# Varying an antibody Fv against a bacterial cytotoxin

The target, a bacterial cytotoxin: MLEFAFTRSFQKSLKRLHSHEKVAIQREVDSFMLAMDVRQVPTGFGLKKLGSDLWEFRADLPIRVLFQWDKRTITFLFVGNHNEVQRFLKHYQ

The starting Fv, numbered sequentially along each chain: VH: QVQLVQSGAEVKKPGASVKVSCKASGYTFTDGGINWVRQAPGQGLEWMGWIRPYTGSTDYAQKVQGRVTMTADTSTSTAYMDLRSLRSDDTAVYYCARRIYAHGTIRVDVWGQGTTVTVSS VL: DIVMTQTPLSLSVTPGQPASISCKSSQSLEKGDVLIQLYWYLQKPGQPPQLLIYEVSNRFSGVPDRFSGSGSGTDFTLKISRVEAEDVGIYYCMQLRRGRLTFGQGTKVEIK

Predicted structure:
Amino acid sequence: MLEFAFTRSFQKSLKRLHSHEKVAIQREVDSFMLAMDVRQVPTGFGLKKLGSDLWEFRADLPIRVLFQWDKRTITFLFVGNHNEVQRFLKHYQ
Amino acid sequence: QVQLVQSGAEVKKPGASVKVSCKASGYTFTDGGINWVRQAPGQGLEWMGWIRPYTGSTDYAQKVQGRVTMTADTSTSTAYMDLRSLRSDDTAVYYCARRIYAHGTIRVDVWGQGTTVTVSS
Amino acid sequence: DIVMTQTPLSLSVTPGQPASISCKSSQSLEKGDVLIQLYWYLQKPGQPPQLLIYEVSNRFSGVPDRFSGSGSGTDFTLKISRVEAEDVGIYYCMQLRRGRLTFGQGTKVEIK
């Protein structure tokens, strides 16, 4: 069974979003978690592998959600637009 | 409103089985999980396990492993907990509790009213 | 397995006075930058438990701001800044790890 985890970086980046974006992204994250937990490949999420264990999905907004997927654990790392994600990735490790 | 409504009280003898039901309403039953938690008289809360209704997947607490079966009927939005080989120390109030993903978190937020099971010789 | 230990097990409070409940885990709940899955519940007399606090310090919807949670490592605290008559009941901490729930033994809060 999948295990989900959230980082402080994810929480901080989520809190910085505008209020309407925050609500929408929280719903997309919840839907993504459910889809992965029931082993349905999310349609419309734009799932993309970025590295060894590093992934992103794209909500219906221009916002991306970064997560690490190691075996049975999904750890949410960061949420932001393209430039913010690229900046985070430069310092990730 | 989100509700979990449980079946009525049961009185059983040692060695019997009990099956408690938990009917969900007010949300999509397959979008979450159902935990089962019991509370012996004057005691604390003890987690027994949980089921994912969509897949039927279960995970049981060690103490009840081998004596418990959790099932779900998605057509009636009802979860079941079947406890076999009852002993007097299985006397408790049995709760079902919803597990969901909400606001980017994992929550166990809505509980059934409880079902009293009394096991006496 | 992780054991959650609450202190005190019983607490008598004069109305309007603060209350504090400790919850200690047998192992650190810290895992790098990962947020801790620690929860607080209130079970009022004759009722099922109700969620108060999730992820250490976040109040659940409809929970008054007199309730606050804090902590890290092995040590977590629920505080009630001004206890009211409706706050009577048994308070439980709970941790979620690998999909499994573990409850503390409970703290009974009474009005004296």
């Amino acid at each position: 069974m999948l295990e989900f985890a959230f980082t402080r970086s994810f929480q901080k980046s989520l809190k910085r979003l505008h209020s309407h974006e925050k609500v929408a992204i929280q719903r997309e994250v919840d839907s993504f978690m459910l889809a992965m937990d029931v082993r349905q490949v999310p349609t419309g999420f734009g799932l993309k592998k970025l590295g060894s264990d590093l992934w992103e999905f794209r909500a219906d907004l221009p916002i991306r959600v970064l997560f690490q997927w190691d075996k049975r654990t999904i750890t949410f790392l960061f949420v932001g637009n393209h430039n913010e994600v690229q900046r985070f990735l430069k310092h990730y490790q | 409103q989100v509700q979990l409504v449980q079946s009525g009280a049961e009185v059983k003898k040692p060695g019997a089985s009990v099956k408690v039901s938990c009917k969900a309403s007010g949300y999509t039953f397959t979008d979450g999980g159902i935990n089962w938690v019991r509370q012996a008289p004057g005691q604390g809360l003890e987690w027994m396990g949980w089921i994912r209704p969509y897949t039927g997947s279960t995970d049981y607490a060690q103490k009840v492993q081998g004596r418990v079966t959790m099932t779900a009927d998605t057509s009636t939005s009802t979860a079941y907990m079947d406890l076999r080989s009852l002993r007097s120390d299985d006397t408790a109030v049995y709760y079902c509790a919803r597990r969901i993903y909400a606001h980017g978190t994992i929550r166990v937020d809505v509980w059934g009213q409880g079902t009293t099971v009394t096991v006496s010789s | 397995d992780i054991v959650m230990t609450q202190t005190p097990l019983s607490l008598s409070v004069t109305p309007g006075q603060p209350a504090s409940i400790s919850c200690k885990s047998s192992q650190s709940l810290e895992k790098g930058d990962v947020l801790i899955q620690l929860y607080w519940y209130l079970q009022k007399p004759g009722q099922p438990p109700q969620l108060l606090i999730y992820e250490v310090s976040n109040r659940f919807s409809g929970v008054p701001d007199r309730f606050s949670g804090s902590g890290s490592g092995t040590d977590f605290t629920l505080k009630i800044s001004r206890v009211e008559a409706e706050d009577v009941g048994i308070y439980y901490c709970m941790q979620l790890r690998r999909g499994r729930l573990t409850f503390g033994q409970g703290t009974k809060v009474e009005i004296k």

Every structure and binding change described here was computed, and none was measured.

## 1. Heavy-chain T55L

We begin in CDR-H2, where heavy-chain T55 rested against target V38. So here was the deal with the T55L mutant: it was predicted to bind worse, and the starting Fv remained our working design. Leucine still reached V38, while heavy-chain Y101 lost its packing against target D37 and light-chain E55 gained a hydrogen bond to target Q11. A small polar side chain may suit this spot better.

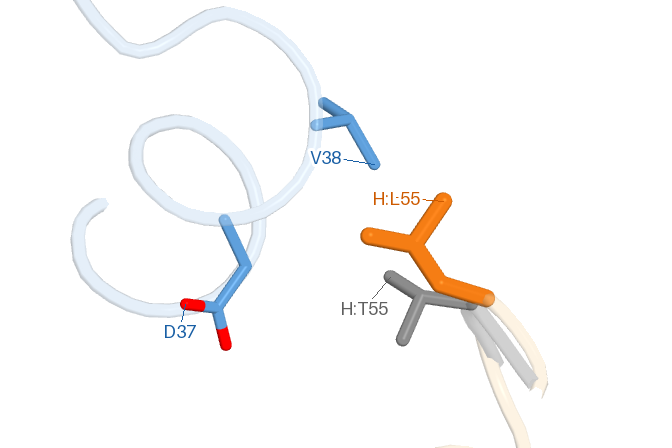
Heavy-chain T55L beside target D37 and V38, with the old binder laid onto the new pose, the old side chain gray, the new one orange and target residues blue. Each close-up shows one of several predicted models, with close polar atoms joined by dashes; a bond that most other predictions lack is treated as absent in the text.

## 2. Light-chain L35V

Over in CDR-L1, light-chain L35 made a backbone hydrogen bond with target F6 and lay against F6, T7, R8 and Q11. In the prediction, the binder bearing L35V far outperformed the working design and took its place.

Valine kept those contacts except the packing against F6. Meanwhile, heavy-chain R52 gained a hydrogen bond to the target L2 backbone, heavy-chain T55 gained one to target D37, and heavy-chain Y54 traded target Q40 for L34. Perhaps a more compact side chain let the whole Fv settle better.

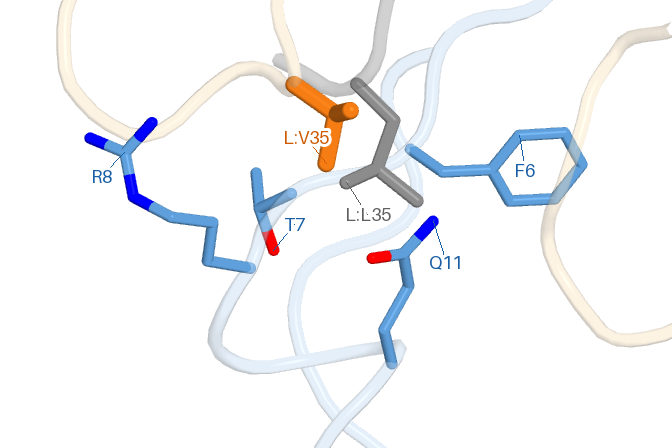
Light-chain L35V with target F6, T7, R8 and Q11.

## 3. Light-chain D33T

Nearby, light-chain D33 touched target T7 and R8, paired backbones with R8, and hydrogen-bonded to the backbone and side chain of S9. The thing to know about D33T was that it greatly weakened the predicted interaction. Threonine preserved the backbone pairing but lost the S9 bonds and R8 packing. Its hydroxyl was probably a poor substitute for a carboxylate accepting hydrogen bonds at the start of a helix.

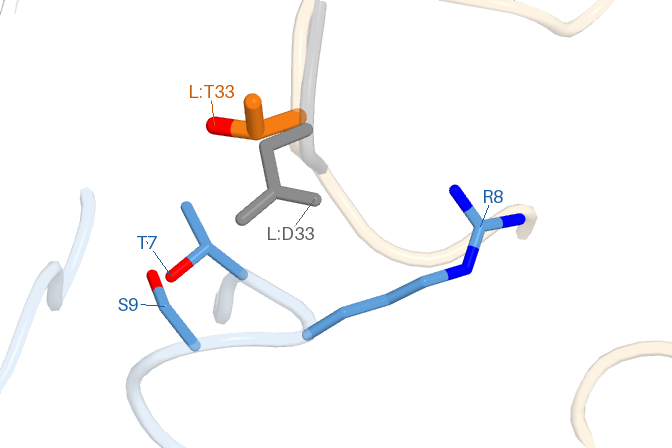
Light-chain D33T with target T7, R8 and S9.

## 4. Heavy-chain R52L

Now consider heavy-chain R52, which lay against target M1, bonded to the L2 backbone and formed a salt bridge with D37. R52L strongly disfavored binding in the model. Leucine found no lasting contact, the pose shifted, and neighboring CDR-H2 contacts fell away. Arginine's reach and charge apparently anchored this loop.

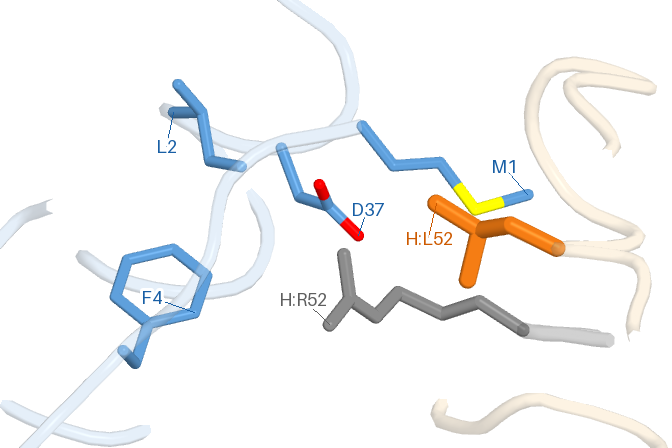
Heavy-chain R52L with target M1, L2, F4 and D37.

## 5. Heavy-chain S57P + light-chain V35A

Heavy-chain S57 touched target M1, while light-chain V35 sat against target T7, R8 and Q11. Here was the deal with S57P + V35A: predicted binding was about the same, so neither was kept. Proline still met M1. Alanine gave up valine's packing but held the backbone bond to target F6, suggesting that this packing was dispensable, unless proline compensated.

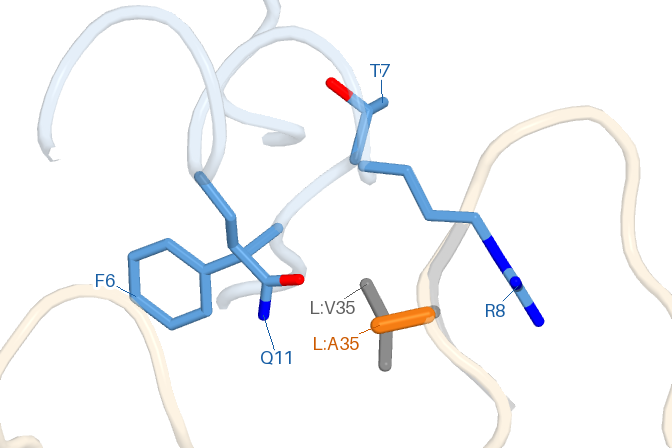
Light-chain V35A with target F6, T7, R8 and Q11.

## 6. Heavy-chain W50V + light-chain V35Q

This mutant changed that same valine together with heavy-chain W50, another neighbor of target M1. The binder bearing W50V + V35Q fell far short of the working design in predicted binding. Heavy-chain V50 lost M1, and the glutamine kept target F6 and Q11 but no longer leaned on T7 or R8. Either the missing aromatic ring or the longer polar side chain could have been responsible.

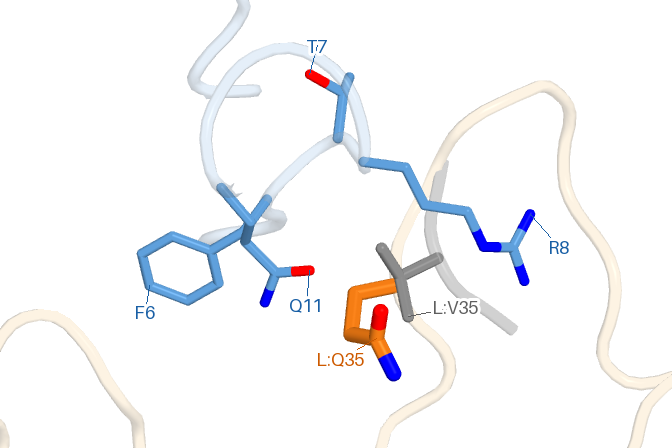
Light-chain V35Q with target F6, T7, R8 and Q11.

## 7. Heavy-chain G104Y + light-chain V34Q

In CDR-H3, heavy-chain G104 bonded through its backbone to target Q11, while light-chain V34 only grazed target A5 through R8 and T75. The thing to know about this pair was that it sharply weakened the modelled interaction.

Yet contacts were added. Tyrosine met target F6, F10, L14, Q26, V29 and D30, and glutamine hydrogen-bonded to T75, although heavy-chain T55 lost its bond to target D37. The contacts alone did not explain so large a drop.

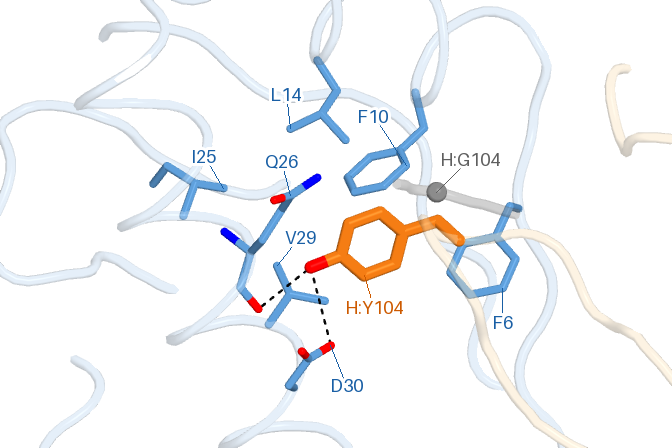
Heavy-chain G104Y among target F6, F10, L14, I25, Q26, V29 and D30.

## 8. Heavy-chain I106L

Heavy-chain I106 nestled against target F6. Moving its branch point with I106L disfavored predicted binding. Leucine still touched F6, but heavy-chain Y101 shifted from target F4 toward Q26, V29 and D30, and CDR-H2 lost contacts with target M1 and L2. Isoleucine's shape may have helped position its neighbors.

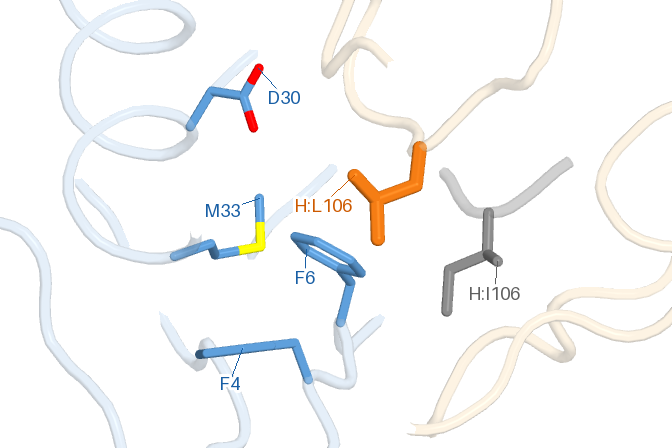
Heavy-chain I106L with target F4, F6, D30 and M33.

## 9. Heavy-chain A102P

What about heavy-chain A102, which had no consistent partner on the target? Here was the deal with A102P: it was predicted to bind better, and it became the working design. Proline merely brushed target Q26, but the heavy-chain Y101 backbone gained a hydrogen bond to that residue, and heavy-chain R52 reached target F4. The benefit was plausibly indirect, through how the loop sat.

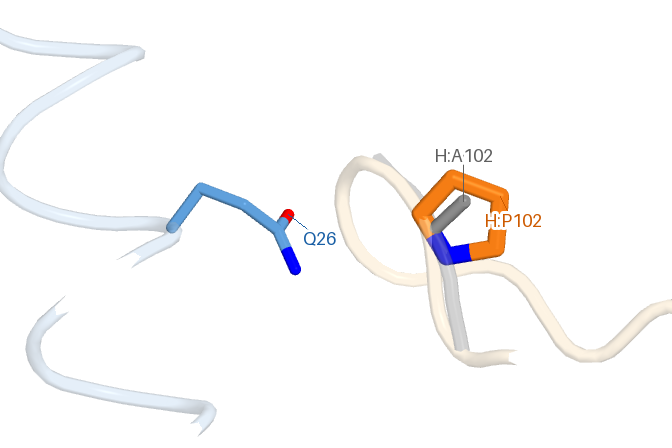
Heavy-chain A102P beside target Q26.

## 10. Light-chain E55N

In CDR-L2, light-chain E55 hydrogen-bonded to target Q11. The binder bearing E55N underperformed the working design in the prediction. Asparagine made only glancing contact with Q11, probably because this shorter, neutral side chain could not reach far enough to bond.

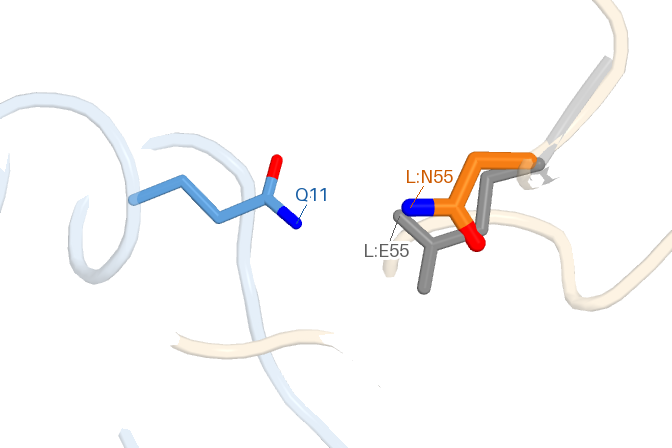
Light-chain E55N beside target Q11.

## 11. Heavy-chain P102H + light-chain D33L

Recall that heavy-chain P102 skimmed target Q26, while light-chain D33 engaged target T7, R8 and S9. The thing to know about P102H + D33L was that it greatly weakened computed binding. Histidine also skimmed Q26, but leucine lost all of aspartate's hydrogen bonds and retained only T7. That echoed D33T and made leucine the likelier cause, though it was not tested alone.

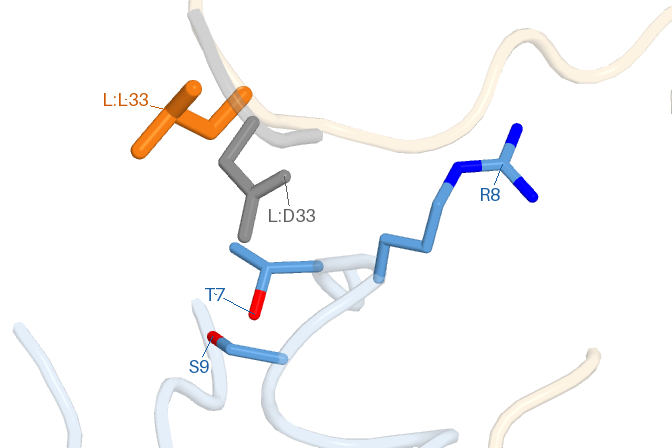
Light-chain D33L with target T7, R8 and S9.

## 12. Heavy-chain T55S + heavy-chain H103L

Heavy-chain T55 hydrogen-bonded to target D37 and pressed against D37 and V38. Heavy-chain H103 held target Q26 through a backbone bond. Together, T55S + H103L favored predicted binding, and both entered the working design.

Serine kept the hydrogen bond while shedding the packing. Leucine preserved the backbone bond and added contacts with target L14 and K22. That nonpolar packing was a plausible source of the gain, but we cannot credit either replacement separately.

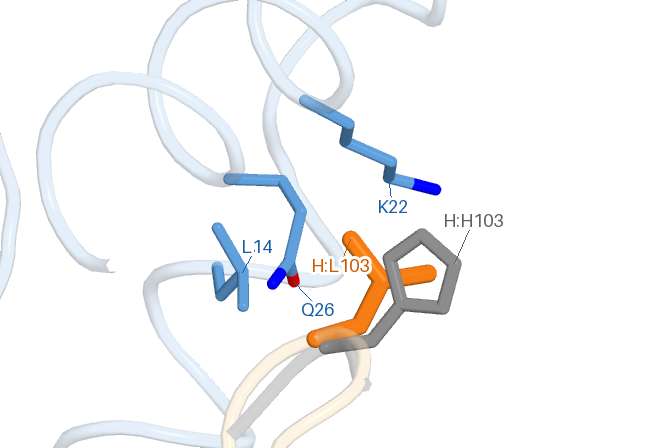
Heavy-chain H103L with target L14, K22 and Q26.

## 13. Heavy-chain Y54T

Heavy-chain Y54 lay across target L34 and V38. So here was the deal with Y54T: modelled binding stayed about the same, and tyrosine was retained. Threonine reached only L34, which suggested that the aromatic ring and its V38 contact contributed little.

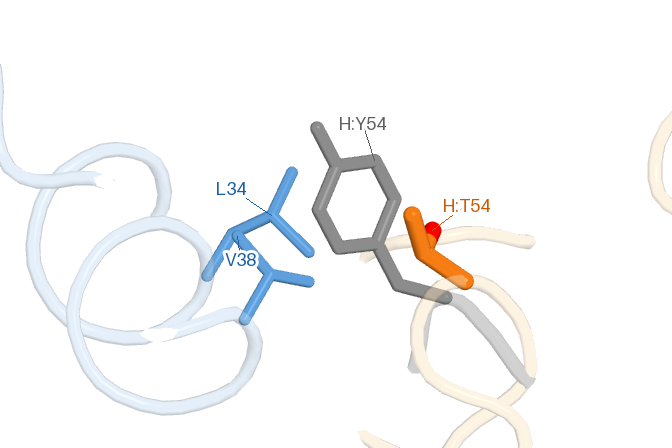
Heavy-chain Y54T with target L34 and V38.

## 14. Light-chain I36Q + light-chain R98Y

Light-chain I36 grazed target R8, and light-chain R98, in CDR-L3, met target E3 through packing and a backbone hydrogen bond. The binder bearing I36Q + R98Y was predicted to perform like the working design and was set aside. Glutamine made no stable contact, while tyrosine preserved the E3 interactions. Arginine's positive charge seemed unnecessary here.

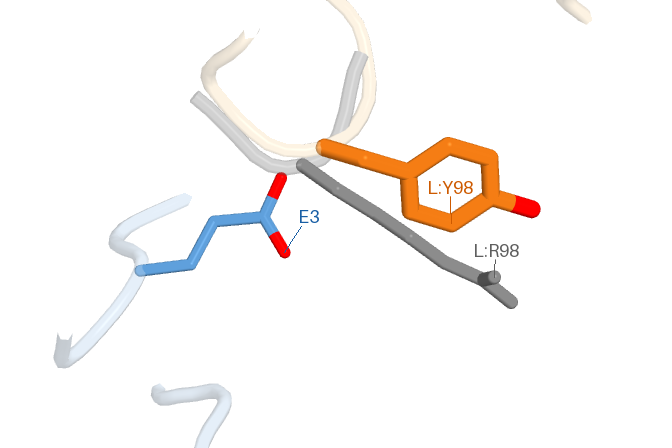
Light-chain R98Y beside target E3.

## 15. Heavy-chain Y101F + light-chain R97E

Heavy-chain Y101 sat against target F6 and M33, with its backbone bonded to target Q26. Light-chain R97 scarcely reached target E3. The thing to know about Y101F + R97E was that it left the predicted interaction essentially alone, so neither was adopted. Phenylalanine reproduced tyrosine's contacts, and glutamate found no regular partner. The ring apparently mattered more than its hydroxyl.

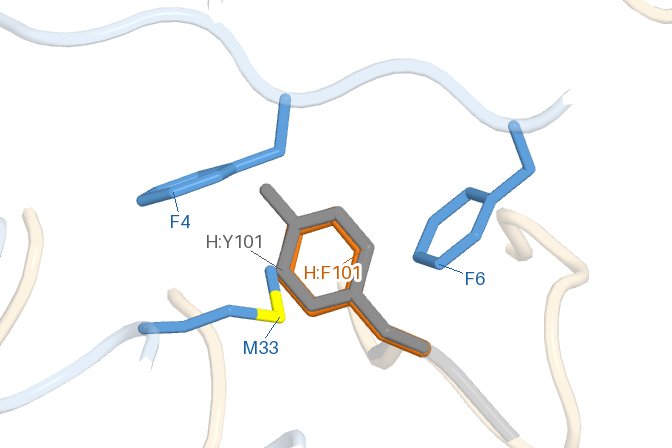
Heavy-chain Y101F with target F4, F6 and M33.

## 16. Heavy-chain P102Y + light-chain R98G

Here we return to heavy-chain P102, at the fringe of target Q26, and light-chain R98, against target E3. P102Y + R98G had a roughly neutral influence on computed binding, and the working design stood. Tyrosine only brushed Q26, and glycine kept the backbone bond to E3 without any side chain. Proline's rigidity therefore did not look essential.

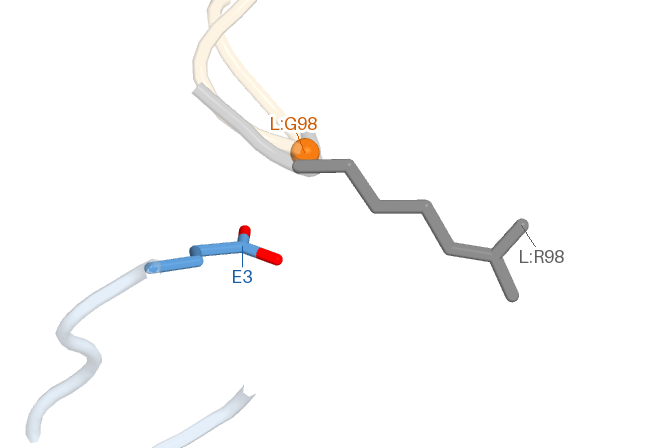
Light-chain R98G beside target E3.

## 17. Heavy-chain Y54M + light-chain R98Y

Heavy-chain Y54 covered target L34 and V38, and light-chain R98 held target E3. Here was the deal with Y54M + R98Y: it was expected to bind about as well, and was not carried forward. Methionine kept the hydrophobic contacts, but the new tyrosine hardly met E3, and heavy-chain R52 lost its salt bridge with target D37. The contacts did not explain why those losses were tolerated.

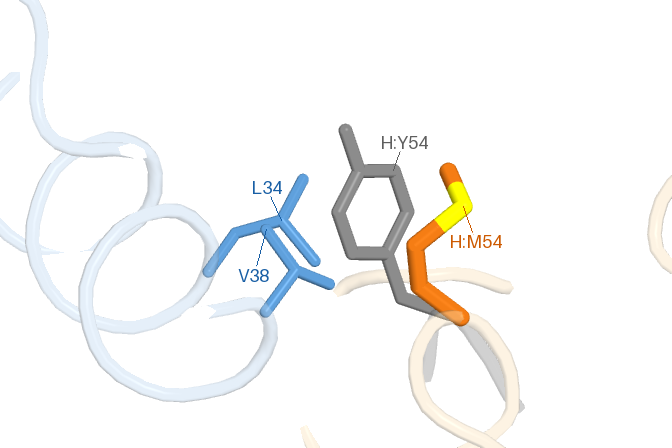
Heavy-chain Y54M with target L34 and V38.

## What this target wants from a binder

The best design carried light-chain L35V with heavy-chain T55S + A102P + H103L. It was predicted to bind far better than the start, with a confidently modelled interface.

Its sequence: VH: QVQLVQSGAEVKKPGASVKVSCKASGYTFTDGGINWVRQAPGQGLEWMGWIRPYSGSTDYAQKVQGRVTMTADTSTSTAYMDLRSLRSDDTAVYYCARRIYPLGTIRVDVWGQGTTVTVSS VL: DIVMTQTPLSLSVTPGQPASISCKSSQSLEKGDVVIQLYWYLQKPGQPPQLLIYEVSNRFSGVPDRFSGSGSGTDFTLKISRVEAEDVGIYYCMQLRRGRLTFGQGTKVEIK

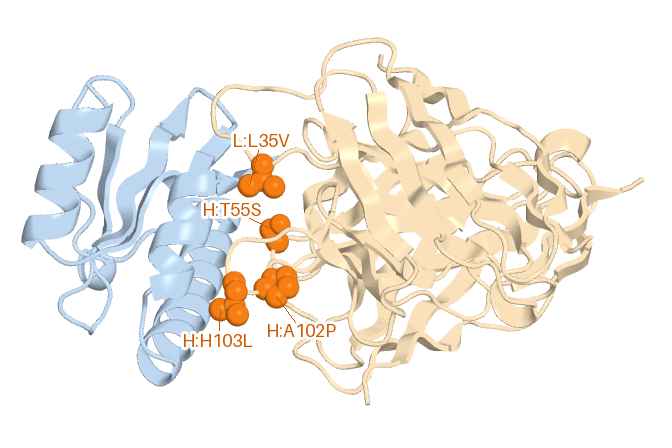
The whole final complex, with the target pale blue, the binder pale orange and side chains that differ from the start as orange spheres.

So what should you take home? On the light chain, the predictions favored aspartate at 33 for target R8 and S9, a compact residue at 35 pairing backbones with target F6, and glutamate at 55 for target Q11.

On the heavy chain, they favored arginine at 52 spanning target M1, L2 and D37, a small hydroxyl side chain at 55, and isoleucine at 106 against target F6. They preferred proline to alanine at 102, accepted either aromatic ring tried at 101, and favored leucine at 103 together with serine at 55. Heavy-chain 54 and light-chain 98 tolerated variety.

The predictions argued against stripping away the polar anchors or putting leucine at heavy-chain 55. From paired replacements only, they also cautioned against shrinking heavy-chain W50 or enlarging heavy-chain G104, even when the larger residue touched more of the target.